Q: What is the target, and where does the binder sit?

A: It is a mobilization protein from Staphylococcus gallinarum, possibly just one domain. The binder, an antibody Fv, sits on a mostly helical site mixing charged, polar and hydrophobic side chains.

Q: The target sequence is: MNELKNENSKLREENKDMSETLARANEFIKDLKKHLDNALDVIKVIREIFEKLEQVLGRNKYQHLMNDVSRDNGRMIKAIQILDKQIHPEEYQEEKNTQKRDRGRGR

The starting binder is: VH: EVQLQQSGTVLARPGASVKMSCKASGYTSDNINIHWVKQRPGQGLEWIGTIQLRLRLRSYNQKFKGKAKLTAVTSASTAYMEVSSLTNEDSAVYYCTRLVPTGDKYYIYWGQGTSVTVSS VL: DVLMTQTPLSLPVSLGDQASISCRSSQSLLDDDGDNQLEWYLQKPGQSPKLLIYKGSNRASGVPDRFSGSGSGTDFTLKISRVEAEDLGVYYCFQPHKGNTFGGGTKLEIK

Predicted structure:
Amino acid sequence: MNELKNENSKLREENKDMSETLARANEFIKDLKKHLDNALDVIKVIREIFEKLEQVLGRNKYQHLMNDVSRDNGRMIKAIQILDKQIHPEEYQEEKNTQKRDRGRGR
Amino acid sequence: EVQLQQSGTVLARPGASVKMSCKASGYTSDNINIHWVKQRPGQGLEWIGTIQLRLRLRSYNQKFKGKAKLTAVTSASTAYMEVSSLTNEDSAVYYCTRLVPTGDKYYIYWGQGTSVTVSS
Amino acid sequence: DVLMTQTPLSLPVSLGDQASISCRSSQSLLDDDGDNQLEWYLQKPGQSPKLLIYKGSNRASGVPDRFSGSGSGTDFTLKISRVEAEDLGVYYCFQPHKGNTFGGGTKLEIK
């Protein structure tokens, strides 16, 4: 009788602790999503700035800037590419279709 | 040897669209910027826009916004230009061109051109 | 927007003559590095443009020394010391400094 009551009490306390842990994890996930959304907005502005810079700098300086940025900022480059997939999903579907049409490569 | 290979001649009707290609080969770099230039028969050269192949960053001459659309397939090192709502004013040779800054050298490459003829 | 003005529009010459082509920009093409961002191209009939001169005065690879570029800031000149038949065609100046702008072209042709 007393051993069963003690085991039941332990299981209830463990279940409560797990529920509290899940609630904290969910709040943390919500906070991360908010920060991610803010970061994506910043990257979108950065992308728009780069698209305008060619008109200001012209062909030569823009080429050099893009070379320097790409060399020194690989993680930012990846983030811009990820955002581009979200904005222009149809263009990446075209790229997948082109790769599927590549016959004889894997042989 | 660096090359820009463009797609073939297009005959089109008014109101249609045409999509042409420019494939870069030879000098392999992630930072290929492809510029597009228009030349009407017997006329001068006119800059249309640029696309950076890796990031697909695009810049347009304001005159061509809405008329020209630049896209790319990065894995194939190929840029595309689509010209929409075709009129006789769009009949031209379209060139792609790029700068390759290699050390102290200054190399500019041009494709062979794509002729587009719009006729009723 | 940088406006590029070429003169003359047409330049008739005899073989062996000197030719001179002018290009003016509405803004200075001198950059922070002290380079004049001005290019000269020759386009022969049925061909793509070919680079002759870059940064105002530097000859591109394979360009004969009878071609020379000069000028600075807003005024630029292309000279051909002894015109040959292979030099005939349309010459364009181009600025890649602030935006990208071609001049209107100068047709070099035989009298």

How are variants judged?

A: Each is compared with the incumbent, the best design so far. All structures and outcomes come from computation, with nothing measured at the bench. Numbering is sequential along each chain, and residues not marked heavy-chain or light-chain belong to the target.

Q: Light-chain D32, in CDR-L1, has no steady contact. What does D32N do?

A: It is predicted to be harmless, and the starting design stays. The asparagine only grazes K61, so this charge seems dispensable.

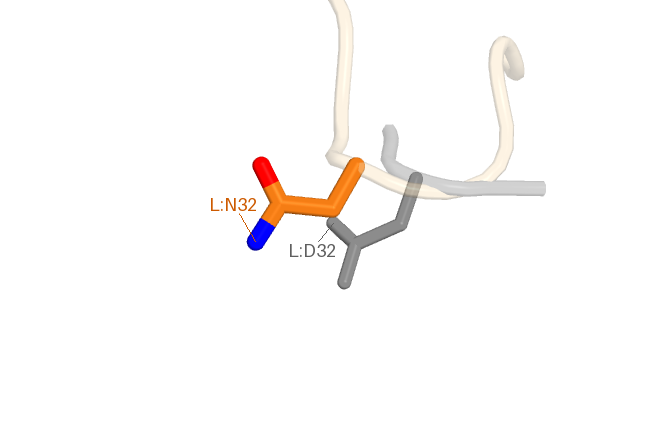
Light-chain D32N has no target residue near enough to draw; close-ups show old side chains gray, new ones orange and target residues blue. Throughout, dashed lines are the polar contacts of just the one model drawn; the description keeps to bonds found in a majority of the models.

Q: Heavy-chain N33 rests on Y62 and hydrogen-bonds to Q63, while light-chain Q37 hydrogen-bonds to N60. What about N33Q with Q37E?

A: The modelled interaction holds level. The glutamine keeps the packing without the Q63 bond, and the glutamate still bonds to N60, so these similar shapes seem adequate.

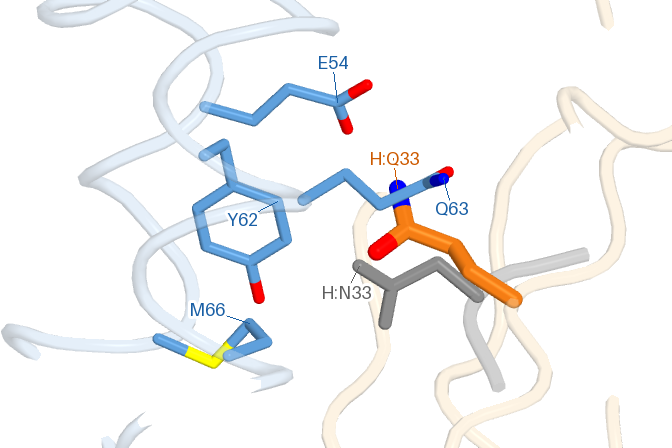
Heavy-chain N33Q is shown with Y62, Q63 and M66.

Q: Heavy-chain Y106, in CDR-H3, brushes R59 and N60. And Y106L?

A: No real change is predicted. Leucine makes the same faint contacts, suggesting the ring contributes little here.

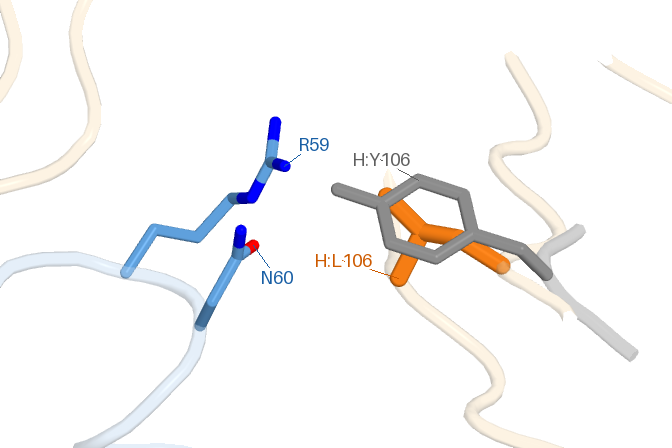
Heavy-chain Y106L is shown with R59 and N60.

Q: Light-chain G99, in CDR-L3, shares a backbone hydrogen bond with Q55. How does G99L fare?

A: The swap is predicted to be harmless. Leucine lies against Q55, perhaps making up for the lost bond.

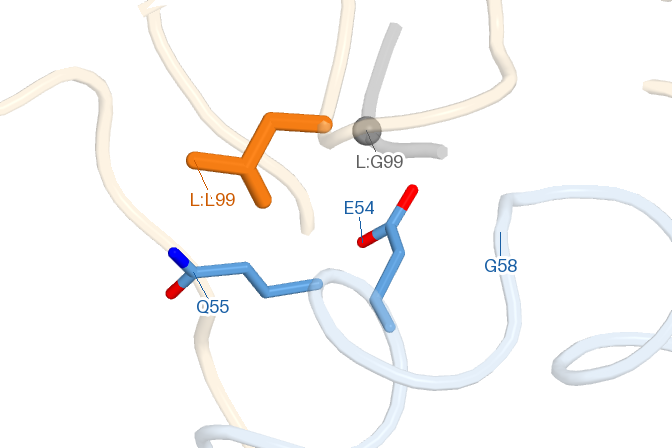
Light-chain G99L is shown with E54, Q55 and G58.

Q: Heavy-chain R54, in CDR-H2, touches I77 and bonds to Q81 through its backbone; heavy-chain I108 skims R59. What follows from R54G with I108V?

A: The modelled interaction is about the same. Glycine loses I77 but keeps the Q81 bond, which needs no side chain, and valine still skims R59.

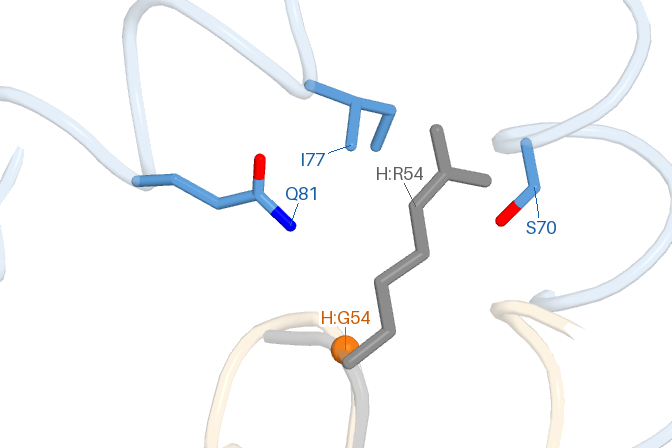
Heavy-chain R54G is shown with S70, I77 and Q81.

Q: Heavy-chain S59 hydrogen-bonds to E54. What about S59L?

A: It is predicted to be harmless. Leucine rests against E54 and Q55, apparently offsetting the missing hydroxyl.

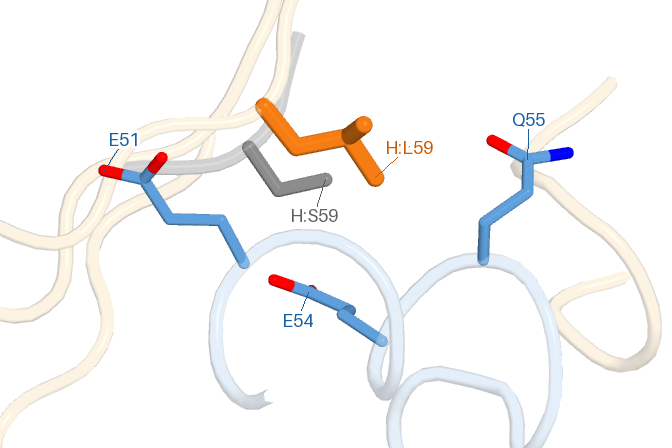
Heavy-chain S59L is shown with E51, E54 and Q55.

Q: Light-chain P96 contacts R59 and N60, with a backbone bond to R59. Suppose P96I joins light-chain G99D, at the glycine bonded to Q55?

A: The prediction hardly moves. Isoleucine preserves the bond and packing with R59, which may suffice, while aspartate only grazes Q55.

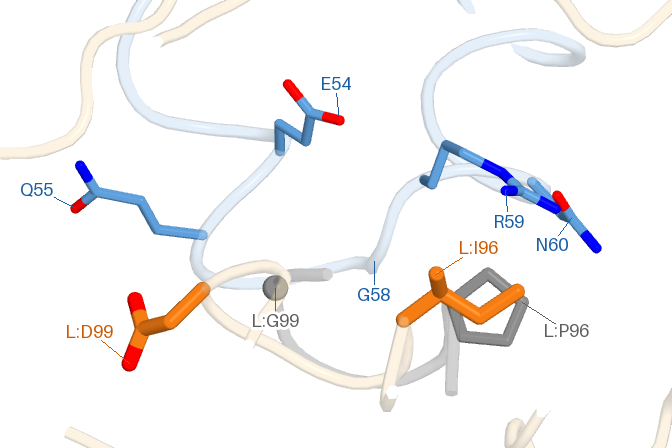
Light-chain P96I and G99D are shown with Q55, R59 and N60.

Q: Light-chain E39 forms a salt bridge with R59, and light-chain N100 hydrogen-bonds to E54 and the R59 backbone. What do E39D and N100D do together?

A: The modelled interaction gets weaker, and no reliable pose emerges. The shorter acid may fall short of R59, or the new charge may repel E54; the pair cannot separate these possibilities.

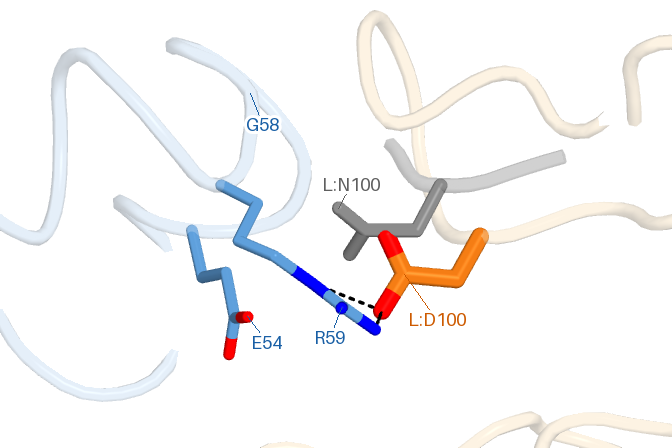
Light-chain N100D is shown with E54, G58 and R59.

Q: Heavy-chain R56 pairs with E91 and E95 and leans on Y92. What if R56Q accompanies light-chain E39W, at the partner of R59?

A: This is predicted to be very harmful, and the pose is too uncertain to read contacts from. Both swaps remove a charge involved in salt bridges, so either could be responsible. The starting design remains the incumbent.

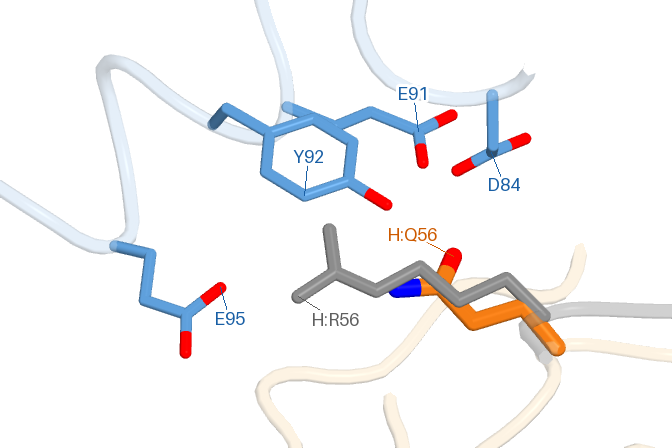
Heavy-chain R56Q, overlaid on the incumbent's pose, is shown with E91, Y92 and E95.

Q: And heavy-chain R56Y, at that partner of E91 and E95, with light-chain P96E, beside R59 and N60?

A: Together they are predicted to be harmless. Tyrosine meets D84 and Y92 and bonds to R47 through its backbone, while glutamate forms a salt bridge with R59. The arginine thus looks replaceable, which shifts suspicion for the previous variant toward light-chain E39W.

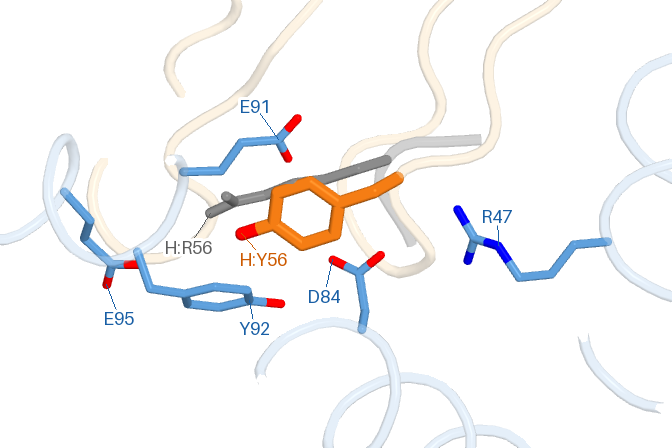
Heavy-chain R56Y is shown with R47, D84, E91 and Y92.

Q: Light-chain H97 lightly touches V56, L57 and G58, and heavy-chain I108 grazes R59. How about H97F with I108V?

A: The modelled interaction stays much as it is. Both replacements remain peripheral, the phenylalanine also brushing K61, so probably little depends on them.

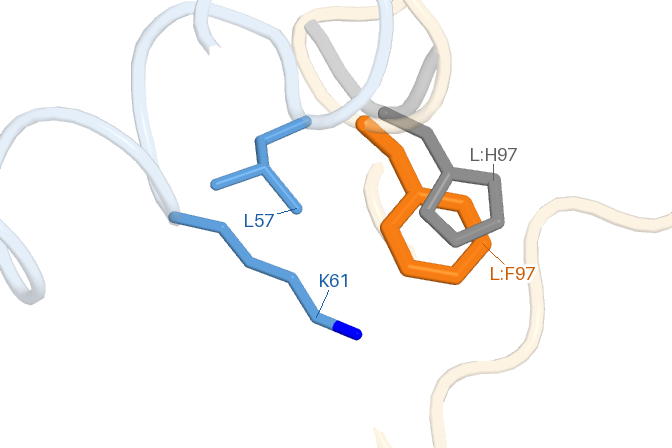
Light-chain H97F is shown with L57 and K61.

Q: Heavy-chain L57, in CDR-H2, lies against R47, F50 and E51; heavy-chain P101, in CDR-H3, against Q63 and H64. What comes of L57Y with P101I?

A: The modelled interaction gets stronger, and this variant becomes the incumbent. Tyrosine sits on R47 and F50, isoleucine keeps Q63 and H64, and heavy-chain Y106 gains a hydrogen bond to H64. A ring could suit those flat arginine and phenylalanine surfaces, but neither swap can be credited alone.

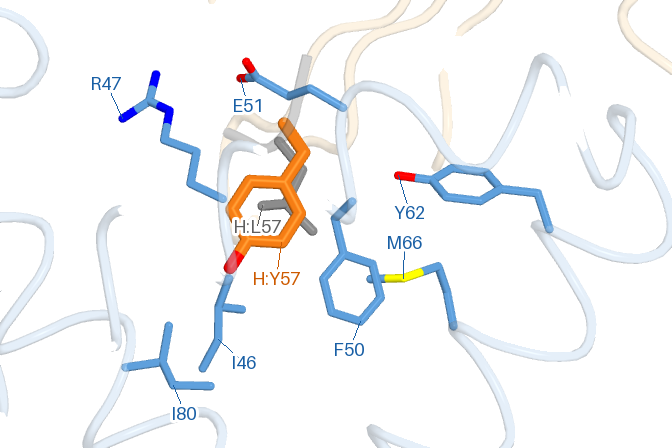
Heavy-chain L57Y is shown with R47, F50 and E51.

Q: Heavy-chain S59 now touches E54 and hydrogen-bonds to Q55. What does S59D do?

A: It is predicted to be harmless and is not kept. Aspartate holds the Q55 bond and loses contact with E54. Since leucine also fits, this position appears permissive.

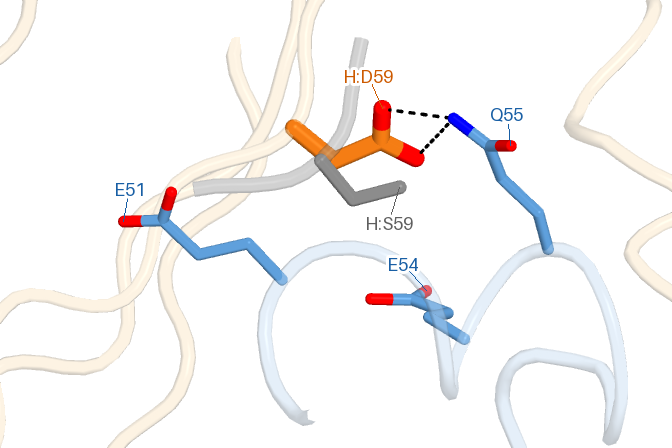
Heavy-chain S59D is shown with E51, E54 and Q55.

Q: Heavy-chain R58 sits near the like-charged R47, bonds to E51 through its backbone and pairs with E91. What about R58Y plus light-chain P96D, beside R59 and N60?

A: The pair is predicted to be harmful. Tyrosine rests on R47 but loses both bonds, while aspartate forms a salt bridge with R59. Because glutamate makes similar contacts at light-chain 96 without apparent cost, losing the arginine is the likelier cause.

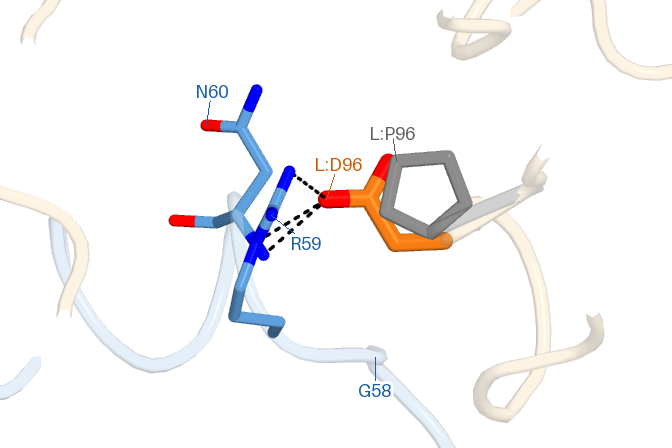
Light-chain P96D is shown with G58, R59 and N60.

Q: Heavy-chain N33 contacts Y62 and bonds to Q63; heavy-chain R54 contacts I77 and Q81. How do N33Q and R54Q fare?

A: They are predicted to be helpful, and both enter the incumbent. The first glutamine keeps Y62, the second keeps I77 and the backbone bond to Q81, and heavy-chain L55 regains contact with I80. The contacts do not clearly explain the gain or divide it between the swaps.

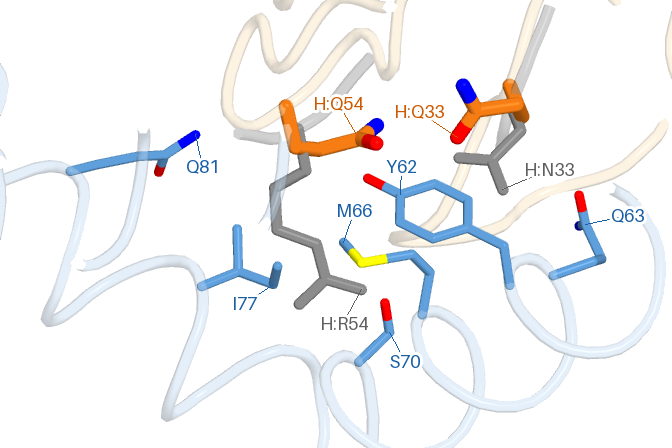
Heavy-chain N33Q and R54Q are shown with Y62, Q63, I77 and Q81.

Q: Heavy-chain R56 now touches E91, pairs with E95 and has a backbone bond to R47. What about R56F?

A: The modelled interaction gets stronger, so this swap is carried forward too. Phenylalanine settles against E91 and Y92. Aromatic packing there seems worth more than the salt bridge it replaces.

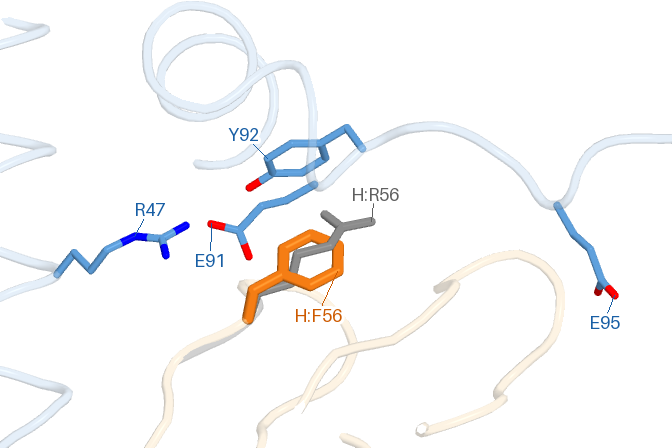
Heavy-chain R56F is shown with R47, E91, Y92 and E95.

Q: With heavy-chain F56 against E91 and Y92, what does F56W do?

A: It is predicted to be very harmful, and phenylalanine stays. Tryptophan touches the same residues, but heavy-chain D30 loses G74 and heavy-chain T50 loses E54. The bulkier ring may shift the binder, though its own contacts do not explain the drop.

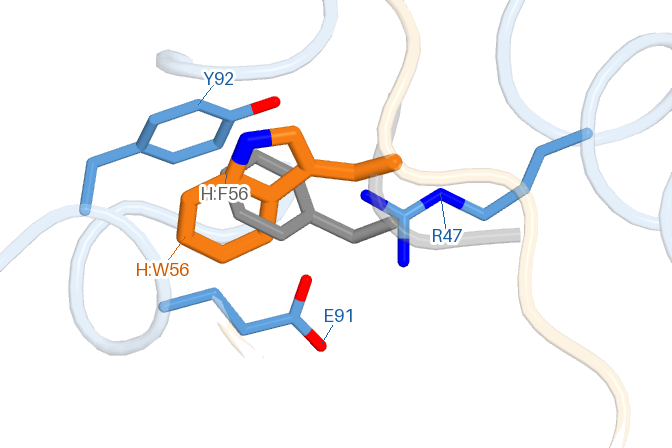
Heavy-chain F56W is shown with R47, E91 and Y92.

Q: Heavy-chain Q33 rests on Y62, and heavy-chain Q54 on I77 with a backbone bond to Q81. What about Q33G with Q54G?

A: The modelled interaction gets much weaker. The Q81 bond survives, but the packing on Y62 and I77 disappears. Glycine at heavy-chain 54 is tolerated in an earlier background, so the cost may come from heavy-chain 33 or from loosening both loops at once.

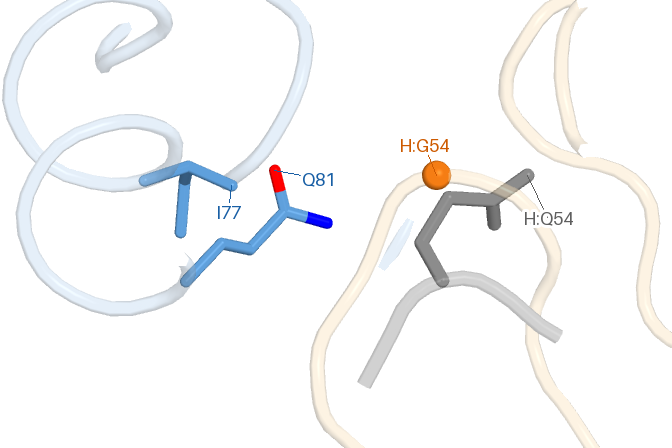
Heavy-chain Q54G is shown with I77 and Q81.

Q: Which design comes out best?

A: The one carrying heavy-chain N33Q, R54Q, R56F, L57Y and P101I, with the light chain unchanged. Its modelled interaction is far stronger than the starting design's, and its pose is predicted with confidence.

Its sequence is: VH: EVQLQQSGTVLARPGASVKMSCKASGYTSDNIQIHWVKQRPGQGLEWIGTIQLQLFYRSYNQKFKGKAKLTAVTSASTAYMEVSSLTNEDSAVYYCTRLVITGDKYYIYWGQGTSVTVSS VL: DVLMTQTPLSLPVSLGDQASISCRSSQSLLDDDGDNQLEWYLQKPGQSPKLLIYKGSNRASGVPDRFSGSGSGTDFTLKISRVEAEDLGVYYCFQPHKGNTFGGGTKLEIK

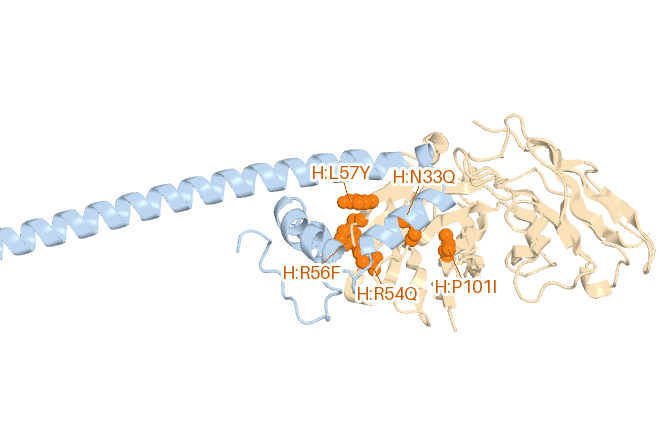
The final complex shows the target in pale blue, the binder in pale orange and the changed side chains as orange spheres.

Q: What does this target want from a binder?

A: In CDR-H2, the predictions favor phenylalanine at heavy-chain 56 against E91 and Y92, and arginine at heavy-chain 58 to pair with E91. Supported only as pairs, they also favor heavy-chain Y57 on R47 and F50 with heavy-chain I101 on Q63 and H64, and glutamines at heavy-chain 33 and 54 against Y62 and I77.

They favor keeping light-chain E39 for R59 and light-chain N100 for E54, although neither is changed alone. Heavy-chain 59 and light-chain 96 and 99 appear tolerant. They argue against tryptophan at heavy-chain 56, glycine at both heavy-chain 33 and 54, and giving up the charge pairs with R59 and E91.